Q: What is the target?

A: It is a nitroreductase from Actinomycetes, or possibly one domain of it. The site combines a helical surface, where hydrophobic side chains lie among arginines, with neighbouring strands and loops.

Q: The target sequence is: MGNVDFSERARSRYPGGRPTEEALGIQRRFMRVIERGLAPFAIVLETRGRTSGATRRVPLVMVRRRGIRYVVSMLGPDVGWVRNVHAADGRAAIIRRRREEVVLSEVPVPERPPILRRYLLIALGARPHMKVHWNSPLRDFERVAGDYPVFRVDRATP

The starting binder, a nanobody, is: QVQLVESGGGLVQAGGSLRLSCAASGSLSLFDEVGWYRQAPGKQREVVATSIGSVFTDYADSVKGRFTISRDNDKNTVDLQMNNLKPEDTADYYCRAIRFDFGGLFDSYWGQGTQVTVSS

Folding the sequences together gives this model.
Amino acid sequence: MGNVDFSERARSRYPGGRPTEEALGIQRRFMRVIERGLAPFAIVLETRGRTSGATRRVPLVMVRRRGIRYVVSMLGPDVGWVRNVHAADGRAAIIRRRREEVVLSEVPVPERPPILRRYLLIALGARPHMKVHWNSPLRDFERVAGDYPVFRVDRATP
Amino acid sequence: QVQLVESGGGLVQAGGSLRLSCAASGSLSLFDEVGWYRQAPGKQREVVATSIGSVFTDYADSVKGRFTISRDNDKNTVDLQMNNLKPEDTADYYCRAIRFDFGGLFDSYWGQGTQVTVSS
Repeated sequence: MGNVDFSERARSRYPGGRPTEEALGIQRRFMRVIERGLAPFAIVLETRGRTSGATRRVPLVMVRRRGIRYVVSMLGPDVGWVRNVHAADGRAAIIRRRREEVVLSEVPVPERPPILRRYLLIALGARPHMKVHWNSPLRDFERVAGDYPVFRVDRATP
Repeated sequence: QVQLVESGGGLVQAGGSLRLSCAASGSLSLFDEVGWYRQAPGKQREVVATSIGSVFTDYADSVKGRFTISRDNDKNTVDLQMNNLKPEDTADYYCRAIRFDFGGLFDSYWGQGTQVTVSS
């Protein structure tokens, strides 16, 4: 029962890249911990739903590399928060202890490999879901970089 | 890749106490949430108490003030102290460990359960 079996079992809880009601309940409990600043590397991303207009919140890992903050979609481009970010021209908010308004800018594919490798070093739960191993050379990340959107996170200016 | 084994269930009179214990075959520190669920006959399984990280605990409203969850990462156990038991606490009790795969995914492991019966 290798990494493939583990990944397939985990994905069955997220048909179409959407969390089940059970998964949403688990997320809500964990988001309360993140919002108190008690979970290292985790943030709550707040976006506006493109169809409903309602506030949507999802927990994500945020990585830092050379002083720049990044978030990654380990499920690929076809997920709600990525679509919401694109519809809002990158505008979103990050919540840990306080709410920070941010702009998310998609990183070009050739620049993603070192960020994705650092992400996998930190985001242990993402490892079984990505098509590359955390200790792989950057060349292997280059082959899969197009599958995983990466966003640079900057403070929004008025 | 963890096995969870519950113990401590049984028959107890209303007002009494029981302590449930869940032993894990591997390190519980690798999990983001460890907790107890229960299922009464004919009902859906519901969360009873959870320990999230080392710092946050959450309880169902119906058990607040009566039940206490504790986690011991050195012994790889998570216990549920149940005081002032009521007949409505009668259920199968299950231990669960969850690793949260940020971005909306999770993986979890269940124990096989232990029966608690509270007589009036």

How do they meet?

A: Structures and outcomes alike are computed here, so every comparison rests on prediction and none on measured affinity. Residues are numbered sequentially along each chain, with no antibody scheme. Of the binder's recognition loops, CDR1 pairs with target Arg29, CDR2 lies around target Val33, and CDR3 spreads across target residues including Arg13, Ile26 and Phe30. Each design is built on the best so far, the current lead, and compared with it.

Q: What does p.Phe56Tyr in CDR2 do?

A: The design is predicted to bind more tightly and becomes the current lead. Phenylalanine rests against target Arg32, Val33 and Arg36, and tyrosine keeps Val33 and Arg36. Its hydroxyl may suit these polar surroundings, though no new hydrogen bond appears to explain the gain.

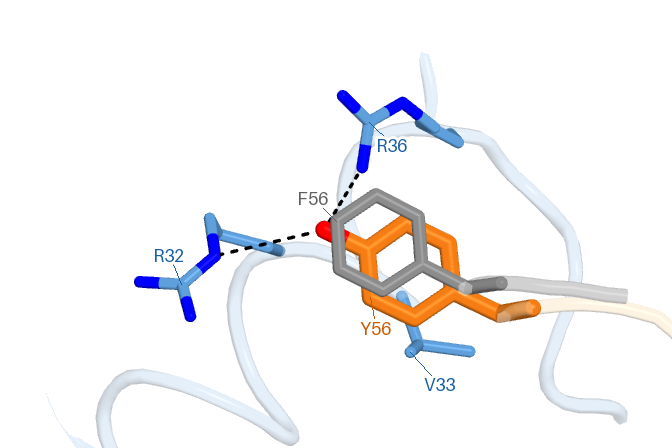
The p.Phe56Tyr substitution, with the old side chain gray, the new one orange, and target Arg32, Val33 and Arg36 blue. Here and below, any dashes link polar atoms that lie close in one sampled model; a bond that most other predictions lack is treated as absent in the text.

Q: And p.Gly104Asp in CDR3?

A: It is predicted to bind more weakly, so glycine stays. The glycine backbone hydrogen-bonds to target Tyr14, whereas the aspartate design cannot be placed reliably. This version of the loop may need glycine's flexibility or small size.

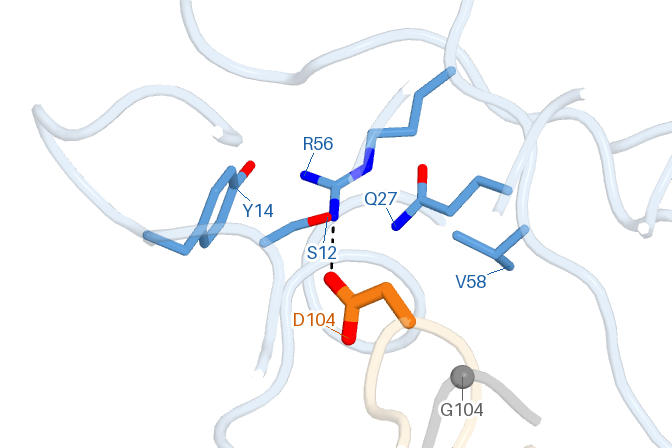
The p.Gly104Asp substitution with target Ser12, Tyr14 and Gln27.

Q: How does p.Asp101Met, in the same loop, fare?

A: Predicted binding is about the same, and the current lead stands. Aspartate hydrogen-bonds to target Tyr119 and lies against Gly125 and Ala126. Methionine gives up that bond and contacts target Gly125 and His129, which suggests that the negative charge is dispensable.

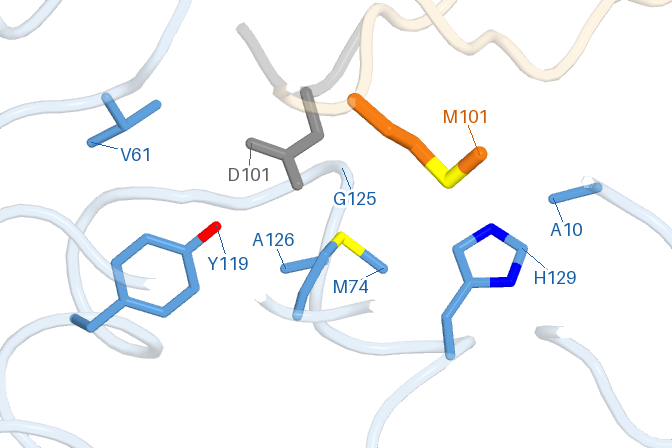
The p.Asp101Met substitution with target Tyr119, Gly125, Ala126 and His129.

Q: What about p.Phe106Gln, further along CDR3?

A: This design is predicted to bind far more weakly and is set aside. Phenylalanine sits against target Arg13, Ala23 and Ile26, with a backbone hydrogen bond to Arg13. No dependable arrangement emerges with glutamine. A flexible polar amide is probably a poor replacement for a ring covering a largely nonpolar patch.

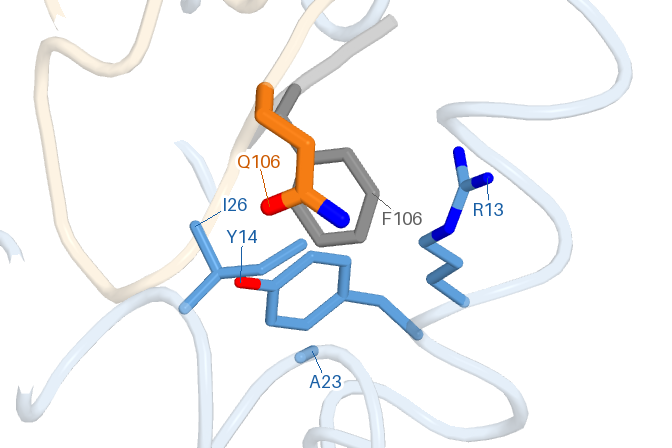
The p.Phe106Gln substitution with target Arg13, Ala23 and Ile26.

Q: What happens with p.Ser108Gln?

A: The nanobody is predicted to bind much more weakly, so serine remains. This CDR3 serine hydrogen-bonds through its backbone to target Arg9, while the glutamine design has no trustworthy placement. A longer side chain might disturb the loop, but a backbone contact alone does not explain so large a loss.

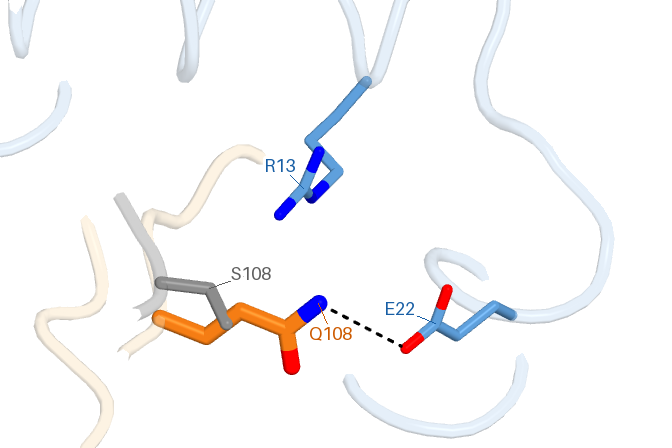
The p.Ser108Gln substitution with target Arg13 and Glu22.

Q: And p.Ser108Gly at that position?

A: It is predicted to bind more weakly and is not kept. The backbone hydrogen bond moves from target Arg9 to Arg13. Elsewhere, binder Ile52 loses contact with target Phe30, and binder Arg99 with target Gly125. Since both a larger and a smaller residue do worse, serine may help set the loop's shape.

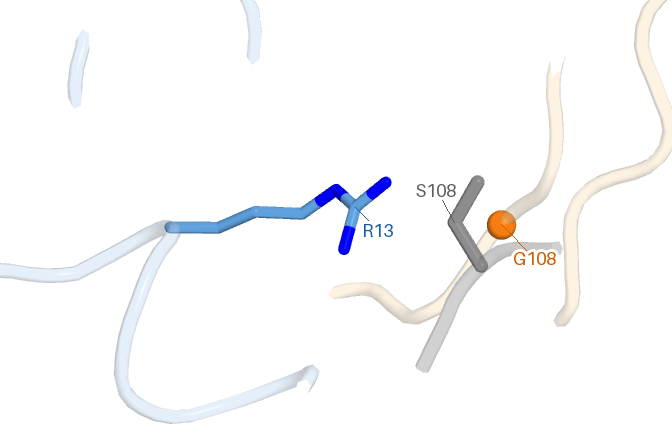
The p.Ser108Gly substitution with target Arg13.

Q: What comes of p.Asp101Ala in CDR3?

A: Predicted to bind more tightly, this design becomes the current lead, carrying Tyr56 with it. Aspartate's hydrogen bond to target Tyr119 disappears, and alanine only grazes target Met74, Gly125 and His129. The backbone of binder Gly104 gains a hydrogen bond to target Gln27, while binder Phe106 stops resting on target Arg13. Because methionine also removes the charge but brings no gain, small size is the likelier advantage, perhaps letting the loop settle differently.

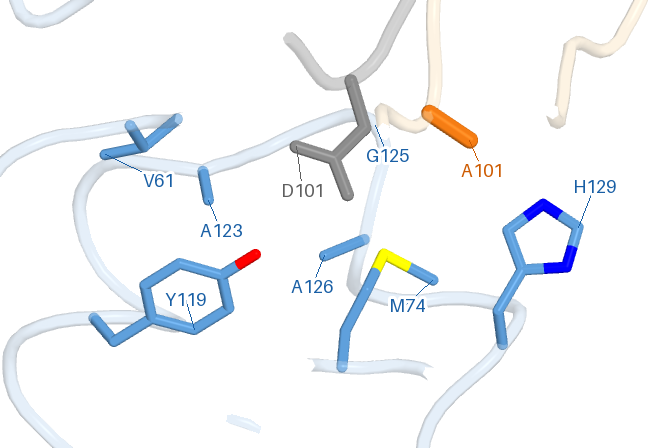
The p.Asp101Ala substitution with target Met74, Tyr119, Gly125 and His129.

Q: How does p.Ala101Asn compare?

A: It is predicted to bind more weakly, so alanine stays. Asparagine turns the light touches on target Met74, Gly125 and His129 into closer packing and hydrogen-bonds to His129. Binder Phe106 also regains its contacts with target Arg13. These additions do not explain the loss, though the result fits a preference for a small residue here.

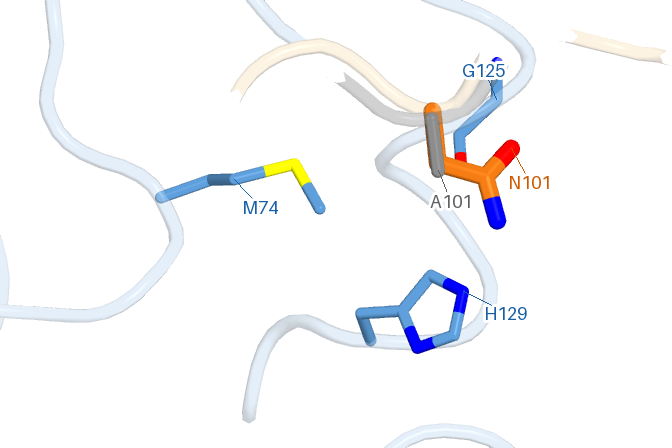
The p.Ala101Asn substitution with target Met74, Gly125 and His129.

Q: What is the effect of p.Asp107Val in CDR3?

A: With valine, the design is predicted to bind more weakly and is dropped. In the current lead, aspartate forms a salt bridge with target Arg11 and a hydrogen bond to His129. Valine's side chain can make neither and merely brushes target Pro128 and His129. Binder Leu105 gains contact with target Met74, apparently too little to compensate.

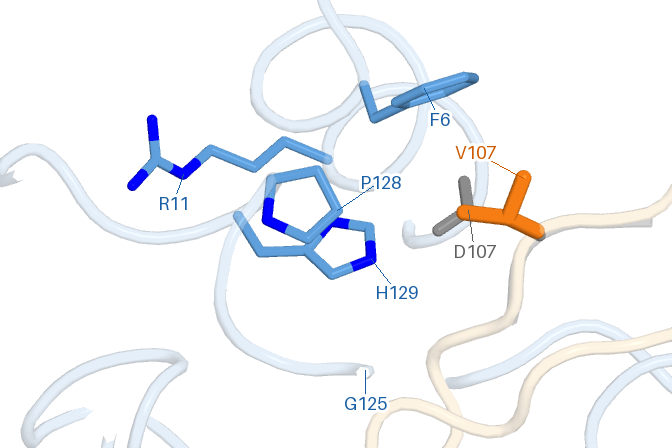
The p.Asp107Val substitution with target Arg11, Pro128 and His129.

Q: And p.Phe100Tyr, also in CDR3?

A: Predicted binding hardly changes, and phenylalanine is retained. Its ring contacts target Gln27, Phe30 and Pro59, while tyrosine's contacts Ile26 and Phe30. Binder Tyr56 gains a hydrogen bond to target Arg32, and binder Asp32 loses contact with target Phe30. Either ring reaches Phe30, which may be what matters.

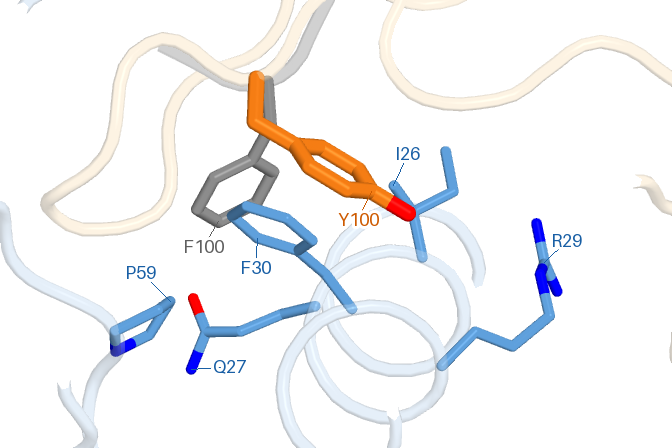
The p.Phe100Tyr substitution with target Ile26, Gln27, Phe30 and Pro59.

Q: What does p.Gly103Glu do in the middle of CDR3?

A: It is predicted to bind more tightly, and Glu103 joins Tyr56 and Ala101 in the current lead. Glycine only skims target Gln27, Pro59 and Leu75. Glutamate fits against target Leu60, Ser73, Leu75 and Trp81, hydrogen-bonding to Trp81 and the backbone of Met74. Its own backbone also pairs with that of target Pro59. The binder shifts on the target, and its Phe100 leaves target Gln27. Glutamate plausibly fills underused space, with hydrogen bonds offsetting the cost of taking its carboxylate out of water.

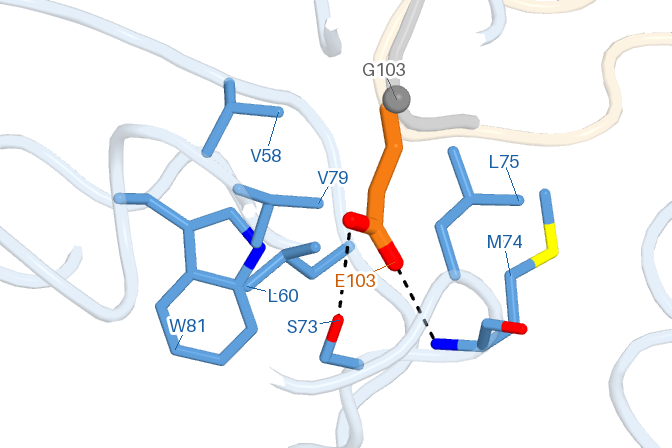
The p.Gly103Glu substitution with target Leu60, Ser73, Met74, Leu75 and Trp81.

Q: How does p.Gly104Asp fare on this lead?

A: It is predicted to bind about as tightly and is not carried forward. Glycine now has only slight contact with target Gln27. Aspartate makes a backbone hydrogen bond to target Tyr14, and binder Glu103 gains one to target Gln27. The same substitution is unfavorable in the earlier lead, so its effect seems to depend on the surrounding loop and how it sits.

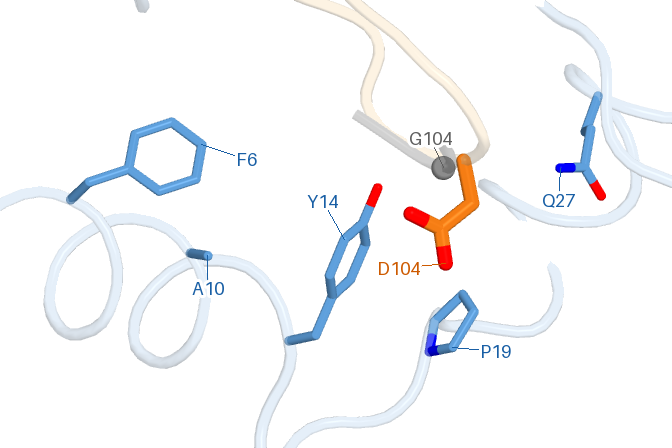
The p.Gly104Asp substitution with target Ala10, Tyr14 and Gln27.

Q: What about its neighbour, with p.Leu105Ile?

A: There is no clear change in predicted binding, so leucine stays. Both isomers lie against target Ala10, Arg13 and Leu75. Isoleucine adds target Met74 and His129, and binder Phe102 gains target Ala42. The position appears to accept either hydrophobic shape, with no benefit from the extra contacts.

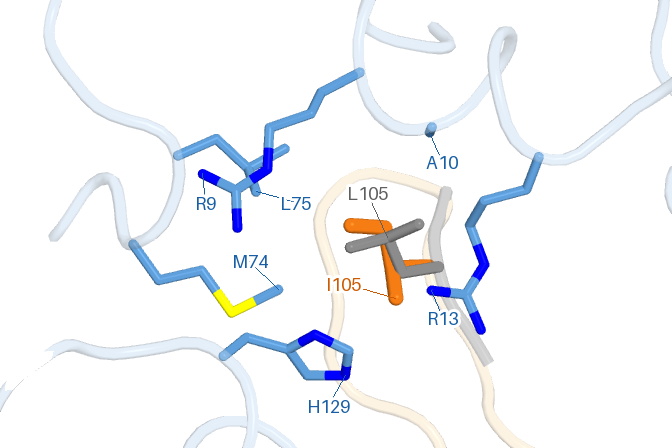
The p.Leu105Ile substitution with target Ala10, Arg13, Met74, Leu75 and His129.

Q: And p.Phe102Ile in the same loop?

A: That design is predicted to bind more weakly, leaving the current lead in place. Phenylalanine scarcely meets target Met74, whereas isoleucine nestles against target Leu60, Met74 and Leu75. The contacts do not account for the result. Possibly the ring supports the loop's shape, or isoleucine's branching near the backbone strains it.

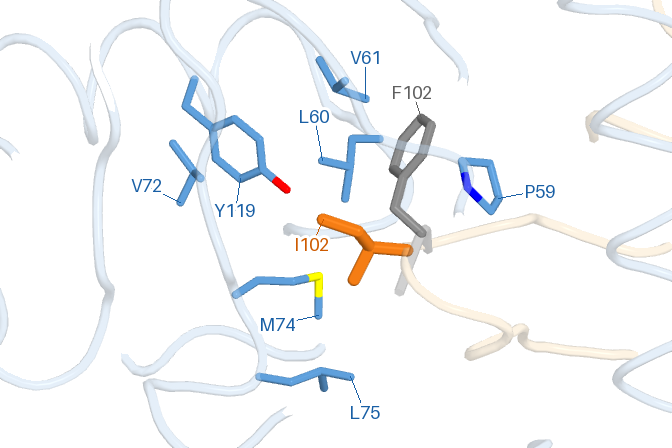
The p.Phe102Ile substitution with target Leu60, Met74 and Leu75.

Q: What follows from p.Asp107Ile?

A: It is predicted to bind more weakly, so aspartate is kept. This CDR3 aspartate now forms a salt bridge with target Arg13, which isoleucine trades for contact with target Phe6. Binder Arg96 gains a salt bridge with target Asp5, and binder Phe102 and Glu103 reach target Ala42 and Met74 respectively, while binder Arg99 loses target Gly125. Together with valine's result, this suggests that a negative charge serves better than a hydrophobic group near these arginines.

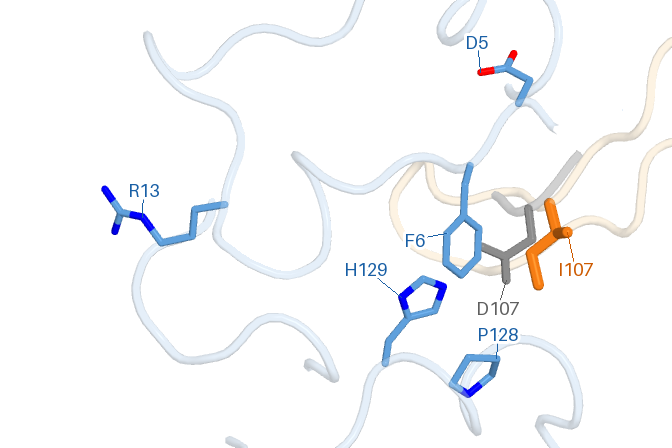
The p.Asp107Ile substitution with target Asp5, Phe6 and Arg13.

Q: What does p.Ile52Lys in CDR2 do?

A: The design is predicted to bind far more weakly and is discarded. Isoleucine lies against target Arg29 and Val33, and with lysine the binder finds no reliable position. A likely reason is that lysine replaces nonpolar packing with a positive charge beside target Arg29 and Arg32.

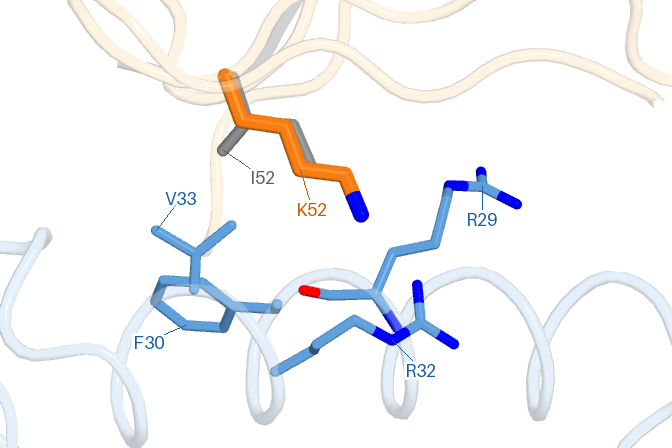
The p.Ile52Lys variant laid onto the earlier design's pose, with target Arg29, Phe30, Arg32 and Val33.

Q: Which design is best overall?

A: It is the one carrying p.Phe56Tyr, p.Asp101Ala and p.Gly103Glu: QVQLVESGGGLVQAGGSLRLSCAASGSLSLFDEVGWYRQAPGKQREVVATSIGSVYTDYADSVKGRFTISRDNDKNTVDLQMNNLKPEDTADYYCRAIRFAFEGLFDSYWGQGTQVTVSS

It is predicted to bind far more tightly than the starting nanobody, though confidence in its modelled interface is moderate.

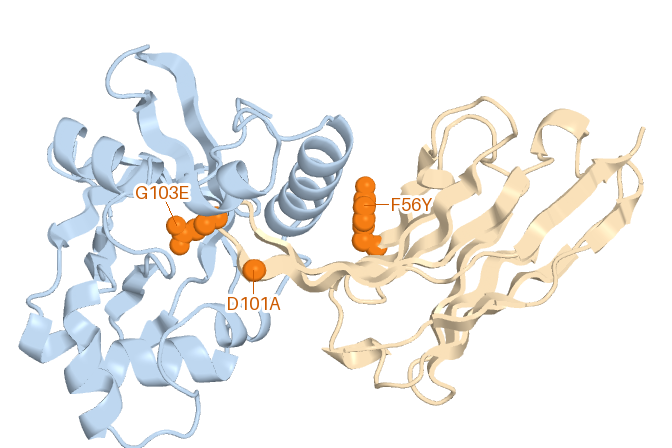
The whole final complex, with the target pale blue, the binder pale orange and the side chains that differ from the start as orange spheres.

Q: What does this target want from a binder?

A: Along the helical surface, the predictions favor hydrophobic packing bordered by complementary charges. Binder Ile52, Tyr56, Ile98, Phe100 and Phe106 cover target Ala23, Ile26, Phe30 and Val33, and tyrosine also serves at binder position 100. Binder Glu33, Asp58, Arg96 and Asp107 pair with target Arg29, Arg32, Glu22 and Arg13 respectively, although of these only Asp107 is tested by substitution.

Within CDR3, they favor glutamate at 103, hydrogen-bonding to target Trp81 and the Met74 backbone, a small alanine at 101, and leucine or isoleucine at 105. Binder Phe102 and Ser108 are worth keeping despite their sparse contacts. The predictions argue against lysine at 52, glutamine in place of the ring at 106, glutamine or glycine at 108, and branched hydrophobic residues at 102 or 107. Added contacts alone are no assurance of tighter predicted binding.